Nanobody mutations against a Bacillus DUF1797 family protein

The target is a DUF1797 family protein from Bacillus.

Target sequence: MSLDHMRTMLTTIQEYPNCEISLTFNDDDQQPVLYVCYKENLFEVIHARTQAVDTFYTIESTIKAIDKELNSNLQKNL

Starting nanobody, numbered sequentially rather than by an antibody scheme: QVQLVESGGGLVQPGRSLRLSCAASGYHLADSPTAWYRQAPGKQRELVASIFDEGGFIYADSVKGRFTISRDNGKNTVYLQMNSLKPEDTAVYYCNVIDEDYWGQGTQVTVSS

Co-folded model of the target and the binder:
Amino acid sequence: MSLDHMRTMLTTIQEYPNCEISLTFNDDDQQPVLYVCYKENLFEVIHARTQAVDTFYTIESTIKAIDKELNSNLQKNL
Amino acid sequence: QVQLVESGGGLVQPGRSLRLSCAASGYHLADSPTAWYRQAPGKQRELVASIFDEGGFIYADSVKGRFTISRDNGKNTVYLQMNSLKPEDTAVYYCNVIDEDYWGQGTQVTVSS
Repeated sequence: MSLDHMRTMLTTIQEYPNCEISLTFNDDDQQPVLYVCYKENLFEVIHARTQAVDTFYTIESTIKAIDKELNSNLQKNL
Repeated sequence: QVQLVESGGGLVQPGRSLRLSCAASGYHLADSPTAWYRQAPGKQRELVASIFDEGGFIYADSVKGRFTISRDNGKNTVYLQMNSLKPEDTAVYYCNVIDEDYWGQGTQVTVSS
């Protein structure tokens, strides 16, 4: 996943507040790893397996959180 | 010249399935995120699903779990598998290349008893 694609995805969901749309990030086996949506000026990053929710205020902090989780699954270098 | 051609629409009963196709010429769909939008009469066009790469997707909450976007790079085609169709899914469905703002002509989906 390129950094530019991540920025485009996050910018897109910012335009649909209240989690009207959500991102899904899958691993190489097509299993969901993360869901991301935008609500109340925060990005909510939801871990698919545990259902734990982390929140982030900025696109850049959200990208870092996504990249950290996906590094064990997708090998994206940005 | 870039062309996007949607197909696979039709009239179906509620609960049935359709698969939409968006075939591209003059552009490689793998190079940019591709989306499906829909527009019902009298409503604004709304995002339904996007595919960014093989591991990154966007879905509208109203279609999550029912619709699946996919891409076949060998056919330069993006698909929208639409299961458990409802009357509120009735719309013209458009294929769009997000970064380049290319649009197709649309394909009509009508879900009614």

All structures and binding effects here are predicted from modelled interfaces, not measured.

Design 1 changes the nanobody's F to S at position 57 in CDR2 and I to T at position 98 in CDR3. The predicted effect is strongly negative. In the incumbent, the best design so far, F57 pairs its backbone with target T24 and rests against target N26, while I98 only grazes target T8. Serine gives up the ring, a plausible cost, but the variant has no reliable pose to confirm it.

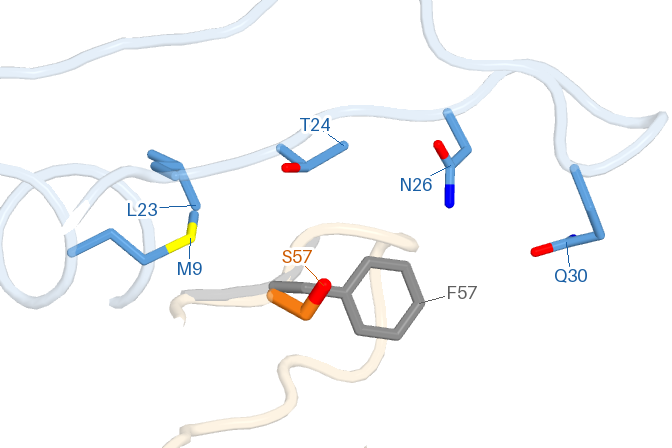
F to S at position 57 near target T24 and N26, with the old side chain gray, the new one orange and target residues blue. Only one of the repeated predictions is pictured each time, with dashes for its possible hydrogen bonds; the text counts only contacts that most of the models share.

Design 2 combines F to P at position 52 in CDR2 with F to V at position 57. By the model, it is far less likely to bind, and its placement is uncertain. F52 normally covers H5, T8 and M9 on a target helix. Proline offers less surface and constrains the backbone, while valine removes another aromatic ring.

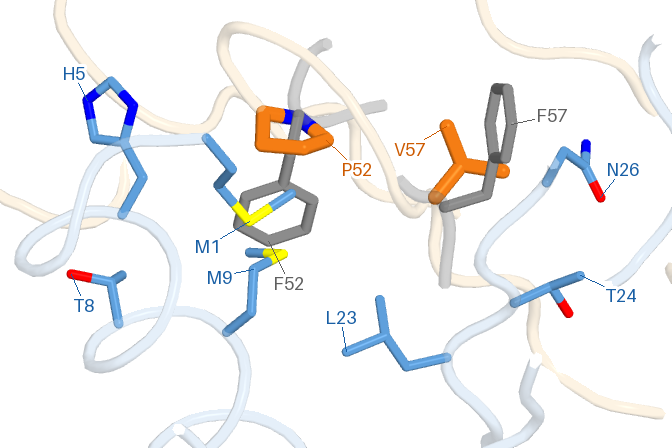
F to P at position 52 and F to V at position 57, with target H5, M9 and N26.

Design 3 carries F to L at position 52, F to Y at position 57 and I to E at position 98. The predicted effect is again strongly negative. The substitutions facing target M9 and N26 are conservative, but the third adds a charge near target T8. With no dependable pose, the cause stays open.

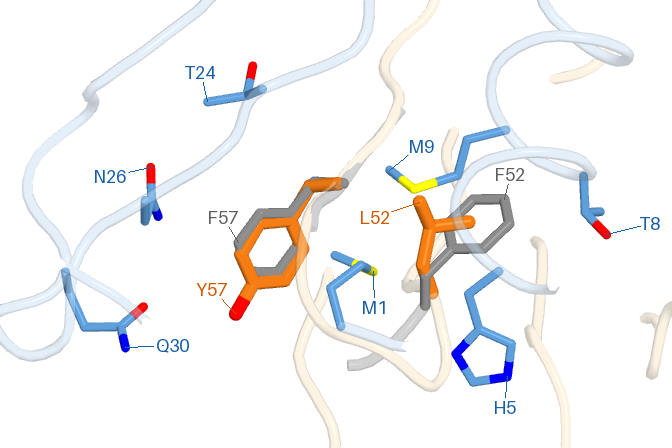
F to L at position 52 and F to Y at position 57, overlaid on the earlier pose near target M9 and N26.

With I to W at position 58 in CDR2 and D to E at position 99 in CDR3, design 4 is much less likely to bind, by the model. I58 sits between the target's helix and strand, against T12, I21 and L23, whereas D99 hardly reaches target T8. Tryptophan may be too bulky, though the model settles on no arrangement.

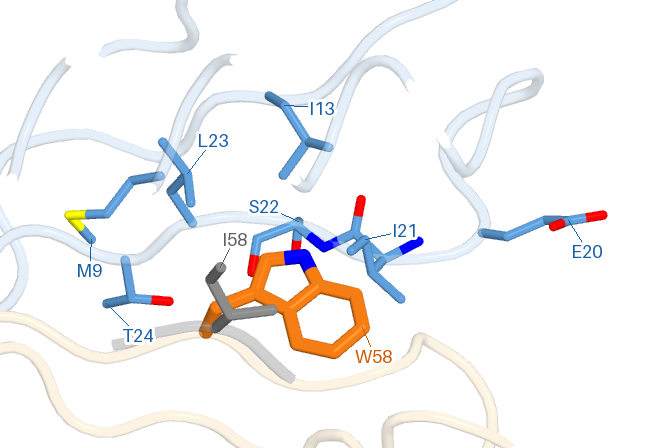
I to W at position 58, overlaid on the earlier pose near target I21 and L23.

Design 5 makes three CDR2 mutations: F to D at position 52, D to Y at position 53 and G to R at position 56. The predicted effect is large and negative, with no trustworthy pose. D53 originally contacts target M1, and both F52 and G56 lie near target M9. Charges may be poorly suited to these nonpolar neighbours.

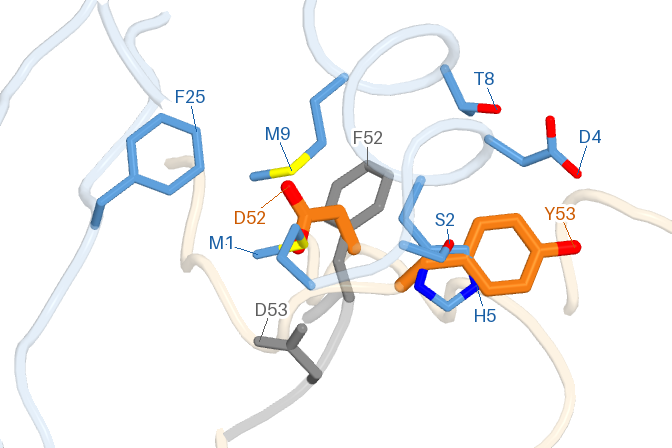
F to D at position 52 and D to Y at position 53, overlaid on the earlier pose near target M1, H5 and M9.

Design 6 has F to Y at position 52, F to Q at position 57 and I to E at position 98. The model rates it less likely to bind. Tyrosine keeps a ring for the target helix, but glutamine removes the one beside target N26. The pose is unresolved, and the three effects cannot be separated.

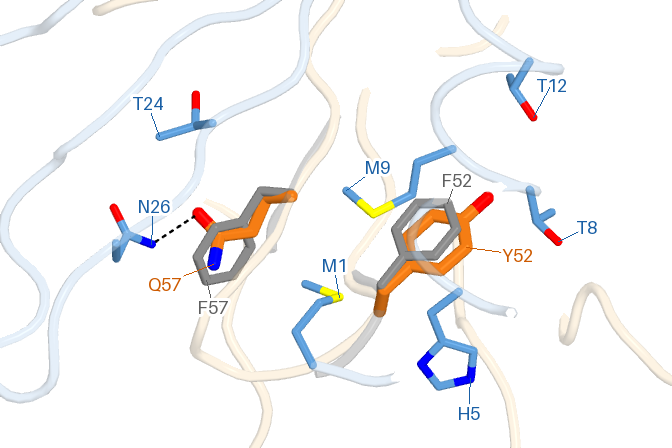
F to Y at position 52 and F to Q at position 57, with target H5, M9 and N26.

For design 7, E to D at position 54 in CDR2 and F to W at position 57, the predicted effect is strongly negative. E54 has no stable target contact to lose, so suspicion falls on the larger ring beside target T24 and N26. No reliable pose supports that inference.

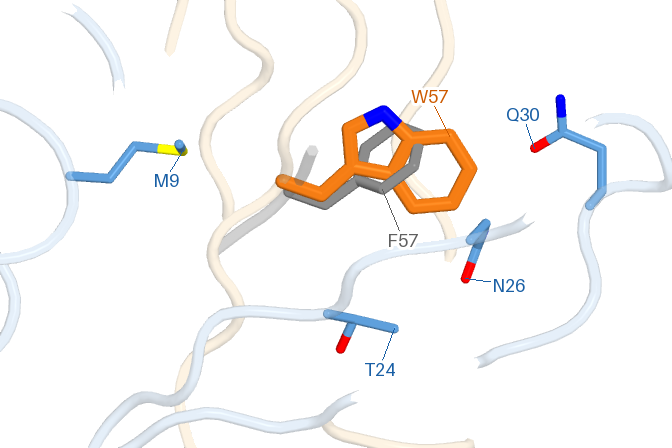
F to W at position 57, near target T24 and N26.

Design 8 changes E to R at position 54 and G to M at position 56. It is far more likely to bind, by the model, and becomes the incumbent. R54 forms a salt bridge with D28 in an acidic target loop. Where glycine only skims the surface, M56 lies against target M1, M9 and F25. Complementary charge and a filled hydrophobic space could both contribute.

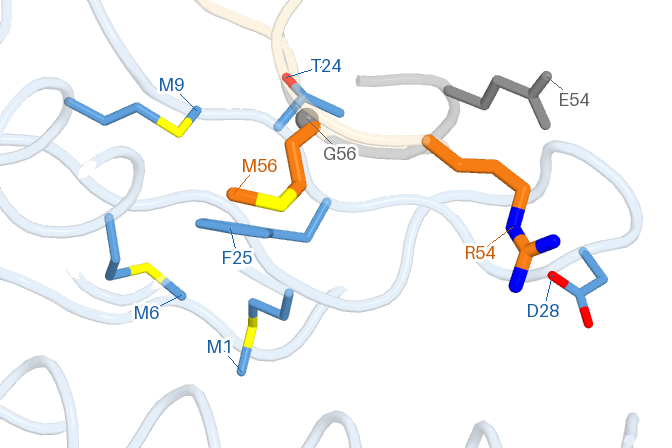
E to R at position 54 and G to M at position 56, with target M1, M9, F25 and D28.

Design 9 introduces F to Y at position 52 and G to H at position 55 in CDR2. The predicted effect is positive, and both are carried forward. Y52 stays on target H5 and M9. H55 keeps glycine's backbone hydrogen bond with target N26, and adds contact with D27 and a hydrogen bond to D28. Nanobody R54 gains a backbone bond to target Q30, while D53 loses its bonds to target S2 and H5. The new loop contacts may explain the gain. Tyrosine at 52, also present in design 6, is evidently acceptable here.

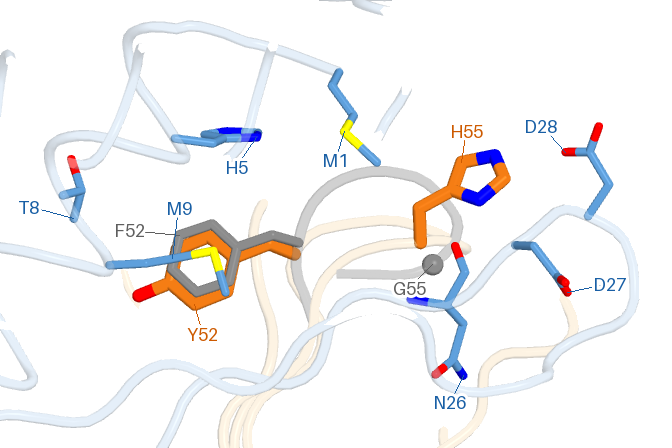
F to Y at position 52 and G to H at position 55, with target H5, M9, N26 and D28.

Design 10 pairs P to E at position 33 in CDR1 with F to S at position 57. The model finds it much less likely to bind. P33 rests on target H5, but E33 merely brushes M9. S57 retains the backbone bond to target T24 and loses the contact with N26, suggesting that strand pairing alone is not enough.

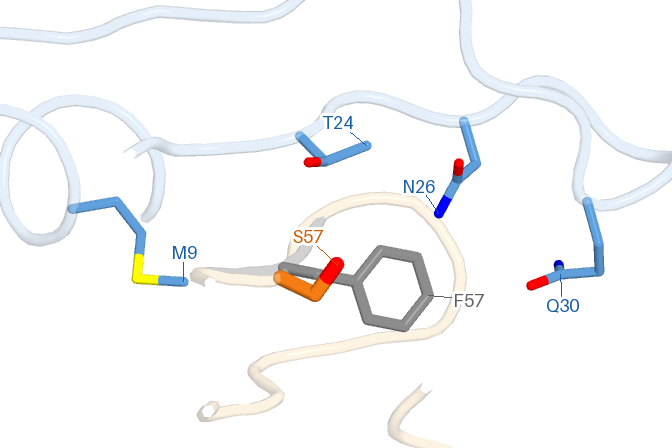
F to S at position 57, near target T24, N26 and Q30.

Design 11 changes R to Y at position 54, M to Y at position 56 and Y to F at position 59, all in CDR2. The predicted effect is positive, making it the incumbent. Y54 trades the salt bridge for a hydrogen bond to the backbone of target D28, lies against D28 and Q30, and keeps the backbone bond to Q30. Y56 retains methionine's contacts and also reaches target M6 and L23. F59 preserves the backbone pairing with target S22. Elsewhere, framework L47 gains contact and a backbone bond with target Y16, and nanobody Y52 reaches target M1. Broader aromatic coverage may outweigh the lost charge pair.

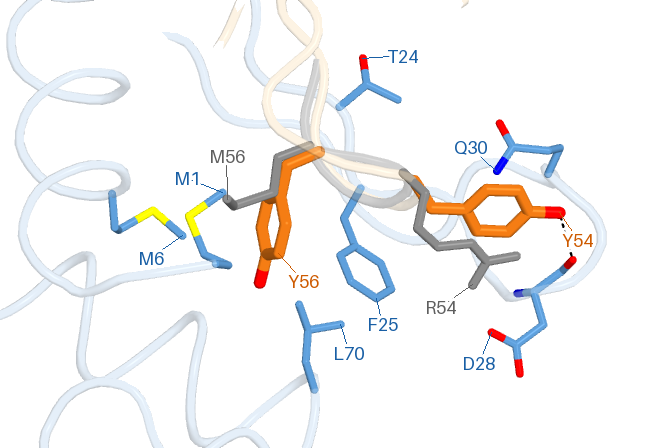
R to Y at position 54 and M to Y at position 56, with target M6, F25, D28 and Q30.

With P to I at position 33 and F to V at position 59, design 12 has a strongly negative predicted effect. I33 extends from target H5 to T8 and M9, and V59 still pairs with target S22. However, nanobody D53 and Y54 lose their hydrogen bonds to the backbones of target M1 and D28. CDR2 may shift unfavorably, despite new contacts made by F57 and I58.

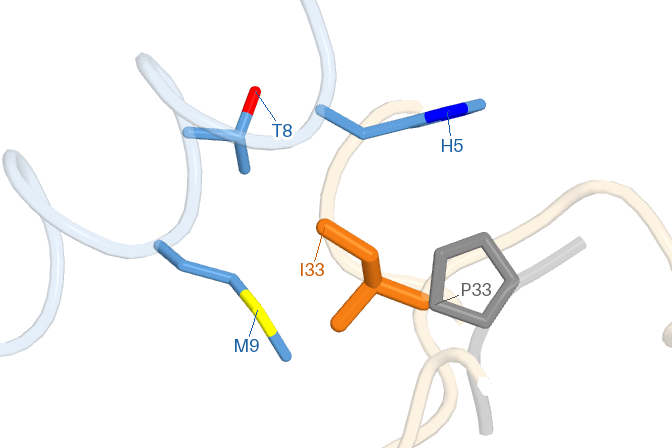
P to I at position 33, with target H5, T8 and M9.

Design 13 reverts F to Y at position 59 and changes D to E at position 99. It is less likely to bind, by the model. Position 59 pairs with target S22 either way. D99 both touches and hydrogen-bonds to target H5 in the incumbent, whereas the longer E99 keeps only the bond. Nanobody Y56 also reaches target L70. These small differences do not clearly explain the result.

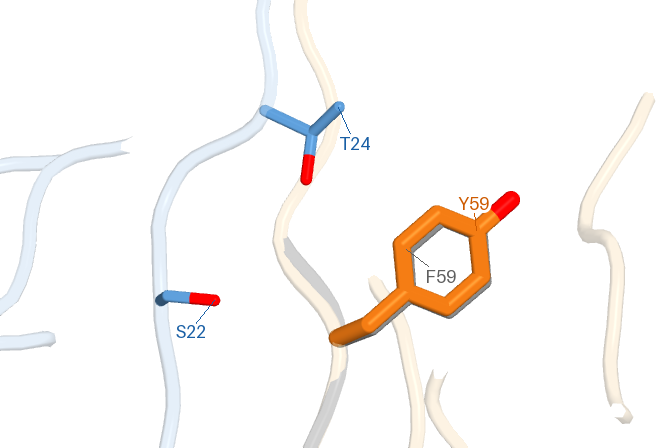
F to Y at position 59, beside target S22 and T24.

Design 14 combines F to S at position 57 with I to Y at position 58. The predicted effect is strongly negative, and no convincing pose emerges. Serine removes the ring lying on target N26 and Q30. Tyrosine may crowd the space that I58 fills against target M9, T12 and I21, as suspected for tryptophan.

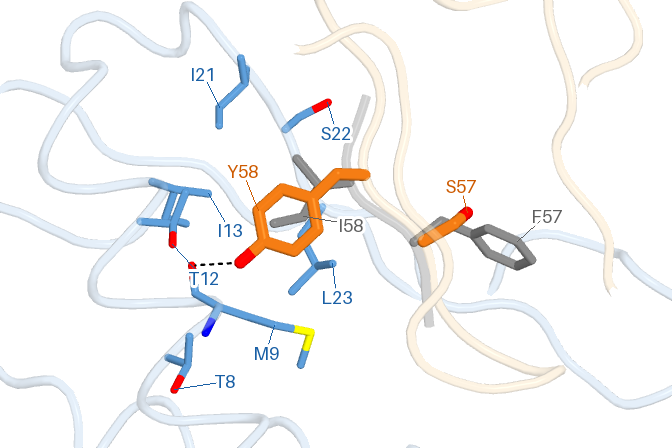
F to S at position 57 and I to Y at position 58, with target M9, T12 and I21.

By the model, P to Q at position 33 with I to L at position 58 leaves design 15 far less likely to bind. Q33 leaves target H5 and only grazes T8 and M9. L58 keeps isoleucine's contacts and adds target I13 and L23. Yet nanobody L47, D53 and Y54 lose hydrogen bonds to target Y16, M1 and D28, respectively, which extra hydrophobic contact apparently does not offset.

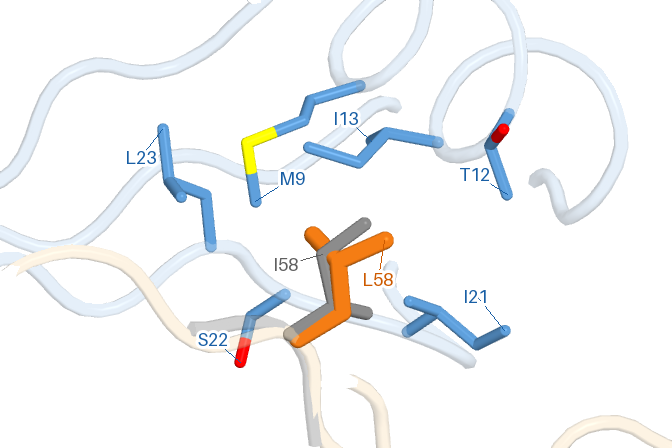
I to L at position 58, with target M9, T12, I13, I21 and L23.

Design 16 carries P to L at position 33 and Y to L at position 56. Its predicted effect is large and negative. L33 touches target H5, T8 and M9, while L56 keeps most of tyrosine's contacts but misses target M6. Although new bonds form to target S22 and T8, those from D53 to target M1 and from Y54 to target D28 disappear again. Designs 12 and 15 share that loss and also replace P33, hinting that proline helps seat the neighbouring CDR2.

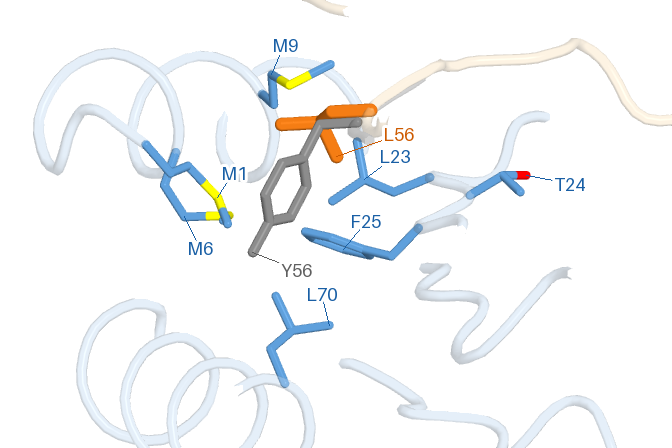
Y to L at position 56, with target M1, M6, M9, L23 and F25.

Design 11 is the overall best, with a confidently modelled interface, and is predicted to be far more likely to bind than the start. It differs by Y52, Y54, H55, Y56 and F59.

Final nanobody: QVQLVESGGGLVQPGRSLRLSCAASGYHLADSPTAWYRQAPGKQRELVASIYDYHYFIFADSVKGRFTISRDNGKNTVYLQMNSLKPEDTAVYYCNVIDEDYWGQGTQVTVSS

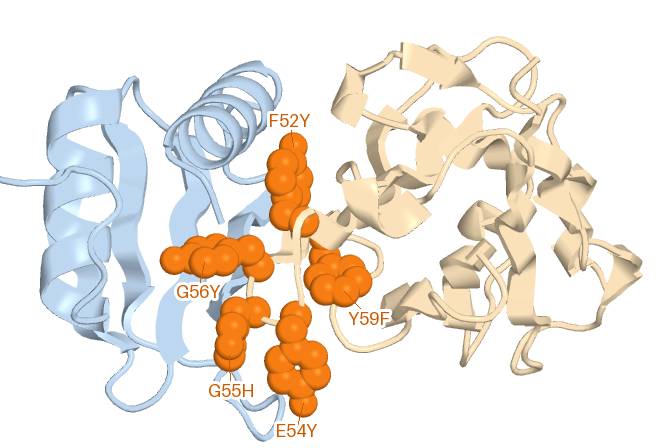
The final complex, with the target pale blue, the nanobody pale orange and side chains that differ from the start as orange spheres.

The predictions favor a binder whose backbone at positions 55, 57, 59 and 61 pairs with target N26, T24, S22 and E20. Beside that pairing, they favor a large, mostly nonpolar side chain at 56, best tyrosine, over target M1, M6, M9, L23 and F25, with an aromatic ring at 52 and isoleucine at 58 against the helix. The target's D27 to Q30 loop suits side chains that both cover it and donate hydrogen bonds, such as Y54 and H55. Binder L47, D53 and D99 support the interface at target Y16, M1 and H5.

The predictions argue against replacing P33 or F57, putting bulky rings at 58, or adding charges at 52 and 56. Every such design fares worse, although each contains other mutations, so no single position is proven responsible.